# Fitting a minibinder to an iron chaperone

This site on an iron chaperone from Jeotgalibaca posed a mixed chemical problem. Tryptophan rings and small nonpolar side chains lay among basic residues, polar loops and the backbone of a strand. A binder had to cover the oily groups while compensating any polar group that it stripped of water.

Target sequence: MELYQDFLNKMPQAEQRQRVEELLNWVMTEFPNLKAEYKWNQPMFTDHGTYIIGFSVAKHHLAVAPEVAGINQFKDEFDKRGLSYTQNLVRLPFDQAIPYDLLKEMIAFNQHDKADHQKFWR

Starting minibinder, 92 residues: QPEARLESEIINAPATADVEARLARAEEIARRVIARRNLPSDLTVRLAYDAETPSLVVPYYGDGKGDIMVAFLGLSDEDVEQTLDEELAEYE

Each mutant was made from the best design so far and compared with it. All structures, and all gains, losses and ties, were computed rather than measured.

## 1. Glu87 to Arg

Glu87, in the binder's second helix, formed a salt bridge with target Arg91. With Arg in its place, the binder was predicted to underperform the starting design by a wide margin. No reliable bound arrangement emerged, probably because an attractive charge pair had become a repulsive one.

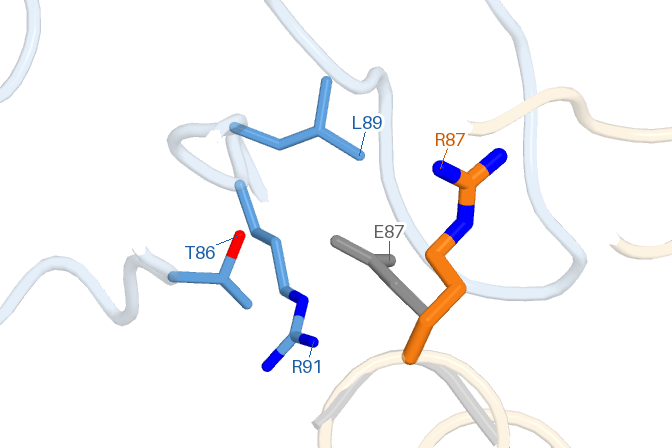
Glu87 to Arg, overlaid on the earlier pose near target Thr86, Leu89 and Arg91, with the old side chain gray, the new one orange and target residues blue. Throughout, dashed lines are the polar contacts of just the one model drawn; the description keeps to bonds found in a majority of the models.

## 2. Leu56 to Tyr

Leu56, on the binder's third strand, rested against target Trp40 and Trp121. Placing Tyr there shifted predicted binding very unfavorably, and the binder's position became uncertain. The larger, rigid phenol may not have fitted beside the two tryptophans.

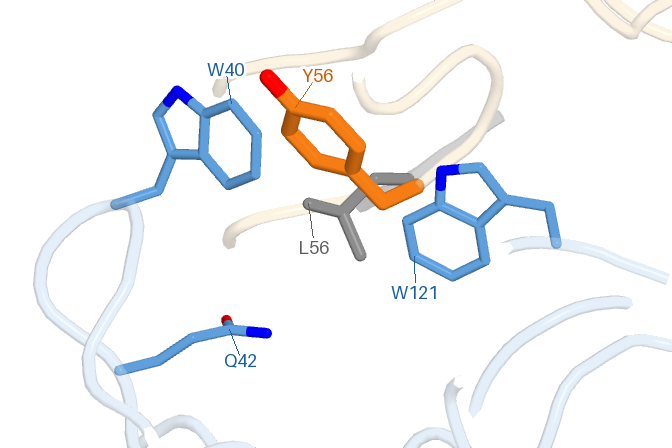
Leu56 to Tyr, with target Trp40, Gln42 and Trp121.

## 3. Val58 to Ser

Val58, on the same strand, touched target Gln42. Ser made for a much worse binder in the prediction, with no dependable placement on the target. The mutation probably sacrificed both nonpolar contact and valine's preference for strands.

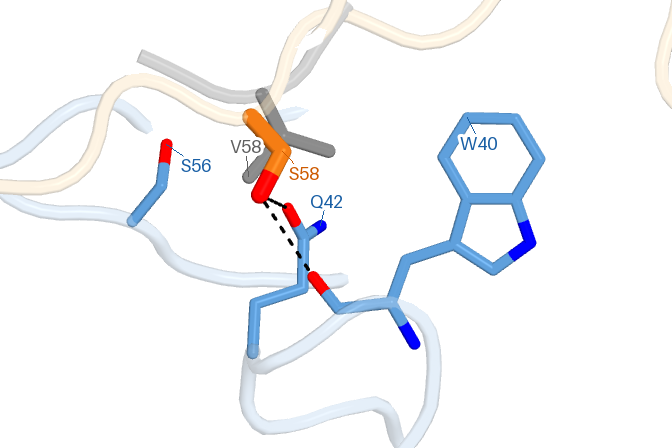
Val58 to Ser, with target Trp40, Gln42 and Ser56.

## 4. Glu87 to Ile

Here the binder's partner for target Arg91 became nonpolar. The mutant was predicted to fall far short of the starting design, and its binding geometry was unresolved. Since Ile brought no positive charge, losing the acid appeared costly even without repulsion.

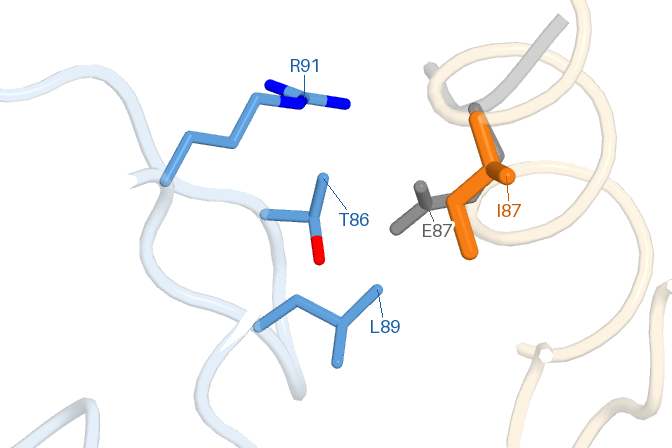
Glu87 to Ile, with target Thr86, Leu89 and Arg91.

## 5. Asp63 to Glu

Asp63, in a binder loop, only grazed target Lys10. Lengthening it to Glu left predicted binding about where it was, and the mutation was not kept. Glu63 found no lasting partner, binder Tyr60 left target Lys10, and binder Tyr61 lost its backbone hydrogen bond to target Val57. Why these losses cost so little was unclear.

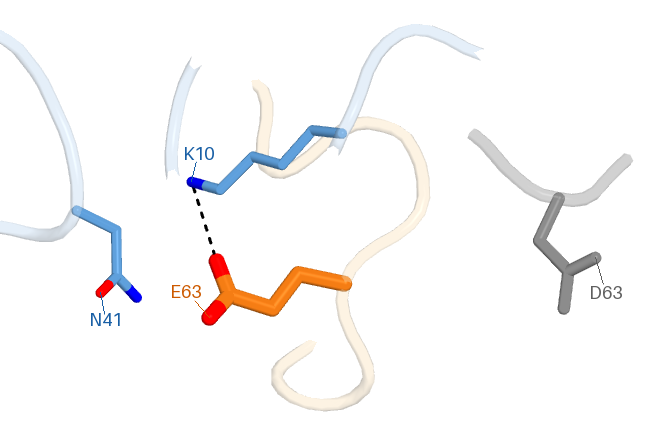
Asp63 to Glu near target Lys10 and Asn41, with the old binder overlaid on the new pose.

## 6. Gln82 to Ser

Gln82, in the binder's second helix, had no consistent contact with the target. Ser made for an essentially unchanged binder in the calculation and was not carried forward. It hydrogen-bonded to target Gln87, while binder Glu87 gained contact with target Thr86. The new bond may merely have replaced one to water.

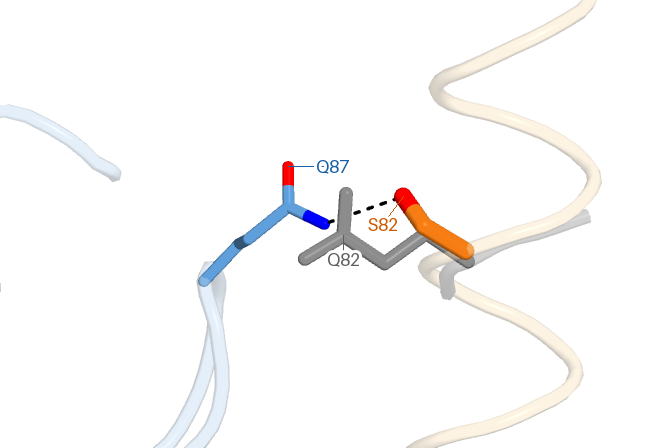
Gln82 to Ser, with target Gln87.

## 7. Val58 to Met and Glu87 to Asp

Binder Val58 met target Gln42, and binder Glu87 paired with target Arg91. The double mutant was predicted to underperform the starting design severely and could not be placed with confidence. Met may have been too long or Asp too short, but neither was tried alone.

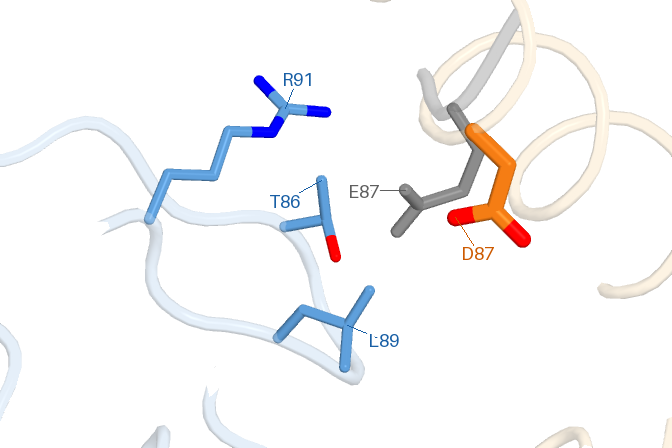
Glu87 to Asp, overlaid on the earlier pose near target Thr86, Leu89 and Arg91.

## 8. Tyr60 to Phe and Glu87 to Arg

Binder Tyr60, on the third strand, lay against target Lys10. Removing its hydroxyl while again reversing the charge facing target Arg91 shifted predicted binding unfavorably. The loss was milder than with Arg87 alone, but there was no trustworthy complex to show how Phe might have softened it.

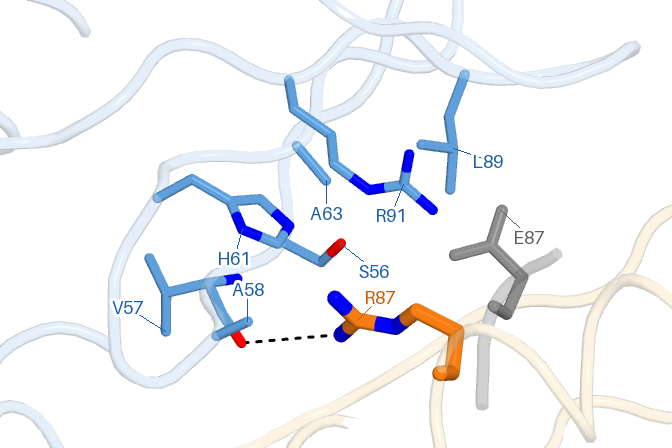
Glu87 to Arg in the double mutant, with target residues including His61, Leu89 and Arg91.

## 9. Glu90 to Asp

Glu90, late in the binder's second helix, touched target His61 and formed another salt bridge with target Arg91. Asp made for a better predicted binder, which became the best design so far. Asp90 kept the bridge and lay against the arginine instead of the histidine. The shorter acid may have held the charge pair with less flexibility to lose.

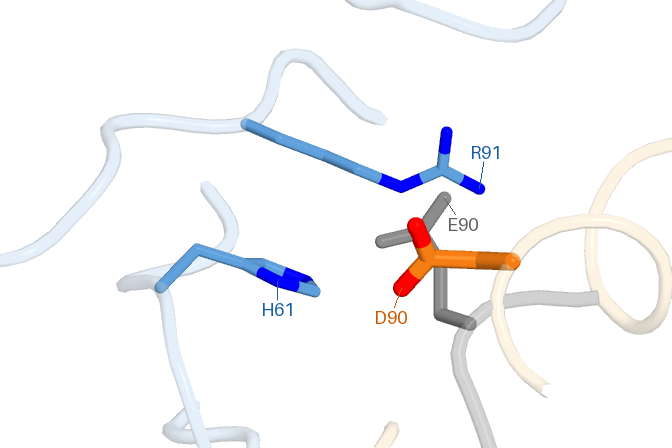
Glu90 to Asp, with target His61 and Arg91.

## 10. Tyr60 to Met and Tyr61 to Val

Binder Tyr60 contacted target Lys10, while its neighbor Tyr61 covered target Ala58 and Lys59 and shared a backbone hydrogen bond with target Val57. With both replaced, the binder was predicted to trail far behind the best design so far. Its pose shifted, and Met60 only brushed target Asn41 and Val57. Binder Val61 touched target Val57 and kept the backbone bond, suggesting that this bond could not make up for losing one or both rings.

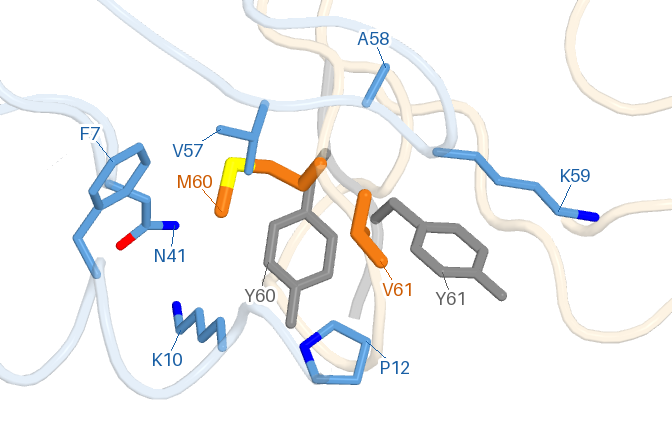
Tyr60 to Met and Tyr61 to Val, with target residues including Lys10, Asn41, Val57, Ala58 and Lys59.

## 11. Gly66 to Gln

Gly66, on the binder's fourth strand, made no persistent target contact. Introducing Gln moved predicted binding sharply downward. The new side chain found no steady partner either, and the binder shifted. Its Asp50 gained a hydrogen bond to target Trp40 and its Leu75 met target Asn88, but its Ala48, Val57 and Pro59 left target Trp40, Asn88 and Ser56, respectively. The harm therefore seemed indirect.

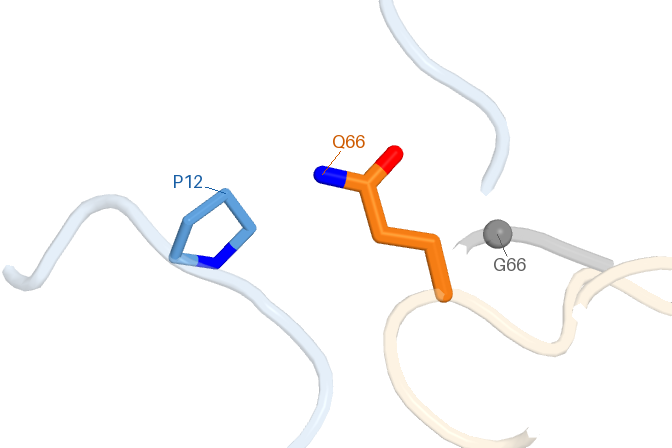
Gly66 to Gln near target Pro12, with the old binder overlaid on the new pose.

## 12. Gly66 to Gln and Asp67 to Thr

Neither of these fourth-strand binder residues had engaged the target steadily. Together, the mutations made for a better modelled binder, and both were carried forward with Asp90. Gln66 now touched target Ala58 and hydrogen-bonded to the backbone of target Lys59, although binder Ala48 and Asp50 left target Trp40.

Thr67 had no regular target partner, yet it was the only difference from the preceding mutant. Threonine suits strands better than aspartate does, so it may have helped the strand accommodate Gln66. Its effect without Gln66 was not tested.

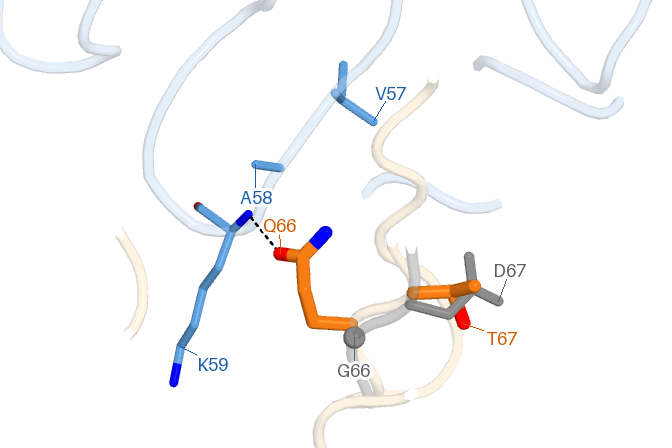
Gly66 to Gln and Asp67 to Thr, with target Val57, Ala58 and Lys59.

## 13. Thr53 to Tyr and Glu87 to Tyr

Thr53, in a binder loop, touched target Trp40 and Trp121 and hydrogen-bonded to the former. Binder Glu87 by now hydrogen-bonded to target Thr86 besides pairing with target Arg91. With two tyrosines, the binder was predicted to greatly underperform the best design so far.

Tyr53 spread across target Lys39, Trp40, Phe120 and Trp121. Tyr87 kept the hydrogen bond and reached target Leu89, but lost the salt bridge. Elsewhere, contact grew around target Trp40 and receded from target Trp121 and Asn88. The missing charge was a plausible cause, although Tyr53 could have contributed.

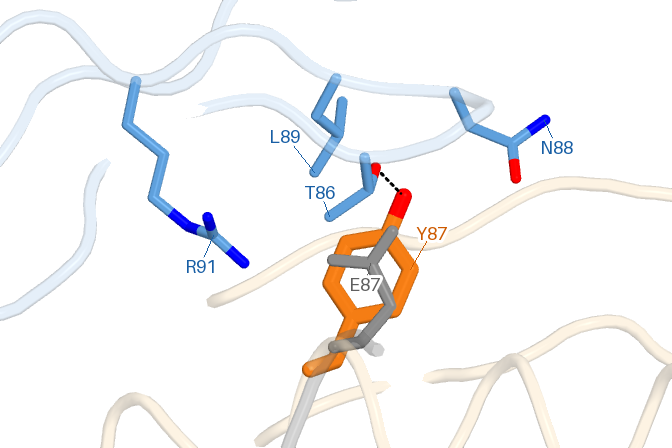
Glu87 to Tyr, with target Thr86, Asn88, Leu89 and Arg91.

## 14. Leu56 to Ile and Glu86 to Trp

Binder Leu56 met target Trp40 and Trp121. Binder Glu86, in the second helix, lay against target Thr86 and Gln87 and hydrogen-bonded to the latter's backbone. The two mutations shifted computed binding unfavorably. Both new residues kept the same neighbors, but that hydrogen bond vanished, as did the one from binder Gln66 to target Lys59. These losses may explain the decline, which could not be assigned to either mutation.

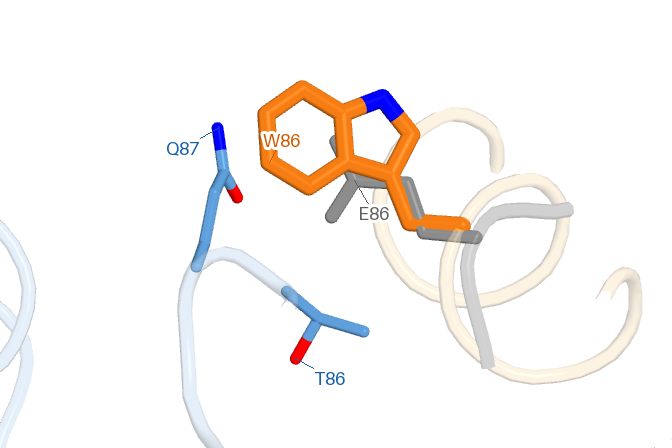
Glu86 to Trp, with target Thr86 and Gln87.

## 15. Leu73 to Ser

Leu73 sat in a binder loop without sustained target contact. Ser made for a better predicted binder and was kept. It did not engage the target either, but binder Ile11, Ala48 and Asp50 gathered against target Trp40, while binder Gln66 lost its hydrogen bond and its contact with target Ala58. A subtle repositioning may have helped, though the contacts did not reveal how Ser would cause it.

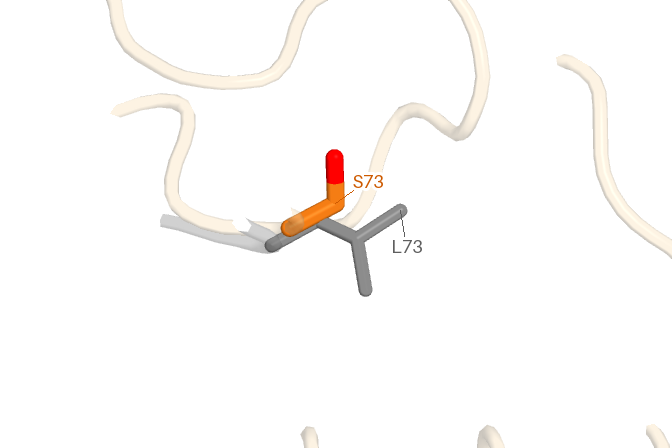
Leu73 to Ser, with no target residue near enough to be drawn.

## 16. Pro59 to Asp

Pro59, on the binder's third strand, nestled among target Ser56, Ala58, Ala63 and Leu89. The Asp mutant was predicted to underperform the best design so far. It adopted a different pose, with Asp59 only skimming target Trp40 and Asn41. The largely nonpolar patch probably could not repay the cost of burying a carboxylate.

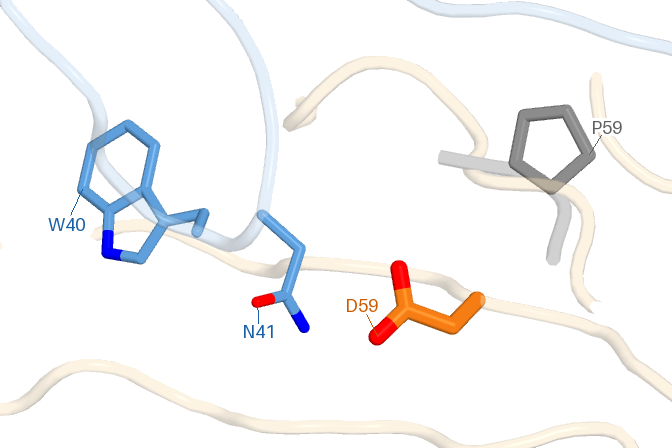
Pro59 to Asp near target Trp40 and Asn41, with the old binder overlaid on the new pose.

## 17. Glu52 to Ala

Glu52, in a binder loop, hydrogen-bonded through its backbone to target Trp121. Placing Ala there left expected binding about level, so Glu stayed. The bond survived, presumably because it did not depend on the side chain.

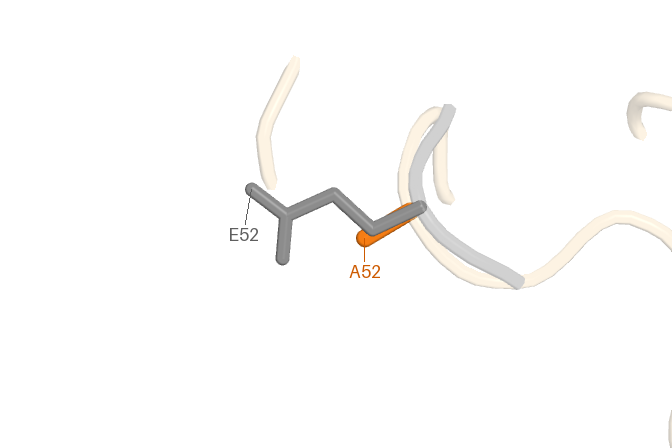
Glu52 to Ala, with no target residue near enough to be drawn.

## What this target wants from a binder

The best design overall was mutant 15, which carried Gly66 to Gln, Asp67 to Thr, Leu73 to Ser and Glu90 to Asp. It was predicted to bind far better than the starting design, through a confidently modelled interface.

Final sequence: QPEARLESEIINAPATADVEARLARAEEIARRVIARRNLPSDLTVRLAYDAETPSLVVPYYGDGKQTIMVAFSGLSDEDVEQTLDEELADYE

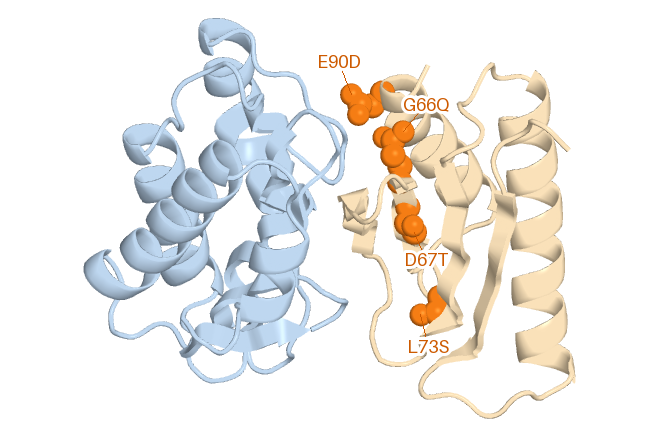
The final complex, with the target pale blue, the binder pale orange and side chains that differ from the start as orange spheres.

The predictions favored a largely nonpolar third strand on the binder. Leu56 lay against the target's tryptophans, Val58 beside target Gln42, and Pro59 among small residues and target Leu89. Binder Tyr60 and Tyr61 set their rings against target lysines, with Tyr61 also bonding to the target's backbone. Binder Ile11, Ala48, Asp50, Thr53 and Met69 further surrounded target Trp40.

They also favored acids facing target Arg91, with Glu at binder position 87 and the shorter Asp at 90, while binder Glu86 bonded to the nearby target loop. At the binder's periphery they preferred Ser73, and Gln66 only in company with Thr67. They disfavored every mutant that replaced binder Glu87, as well as Tyr at binder position 56, Ser at 58, Asp at 59 and the joint loss of the rings at 60 and 61.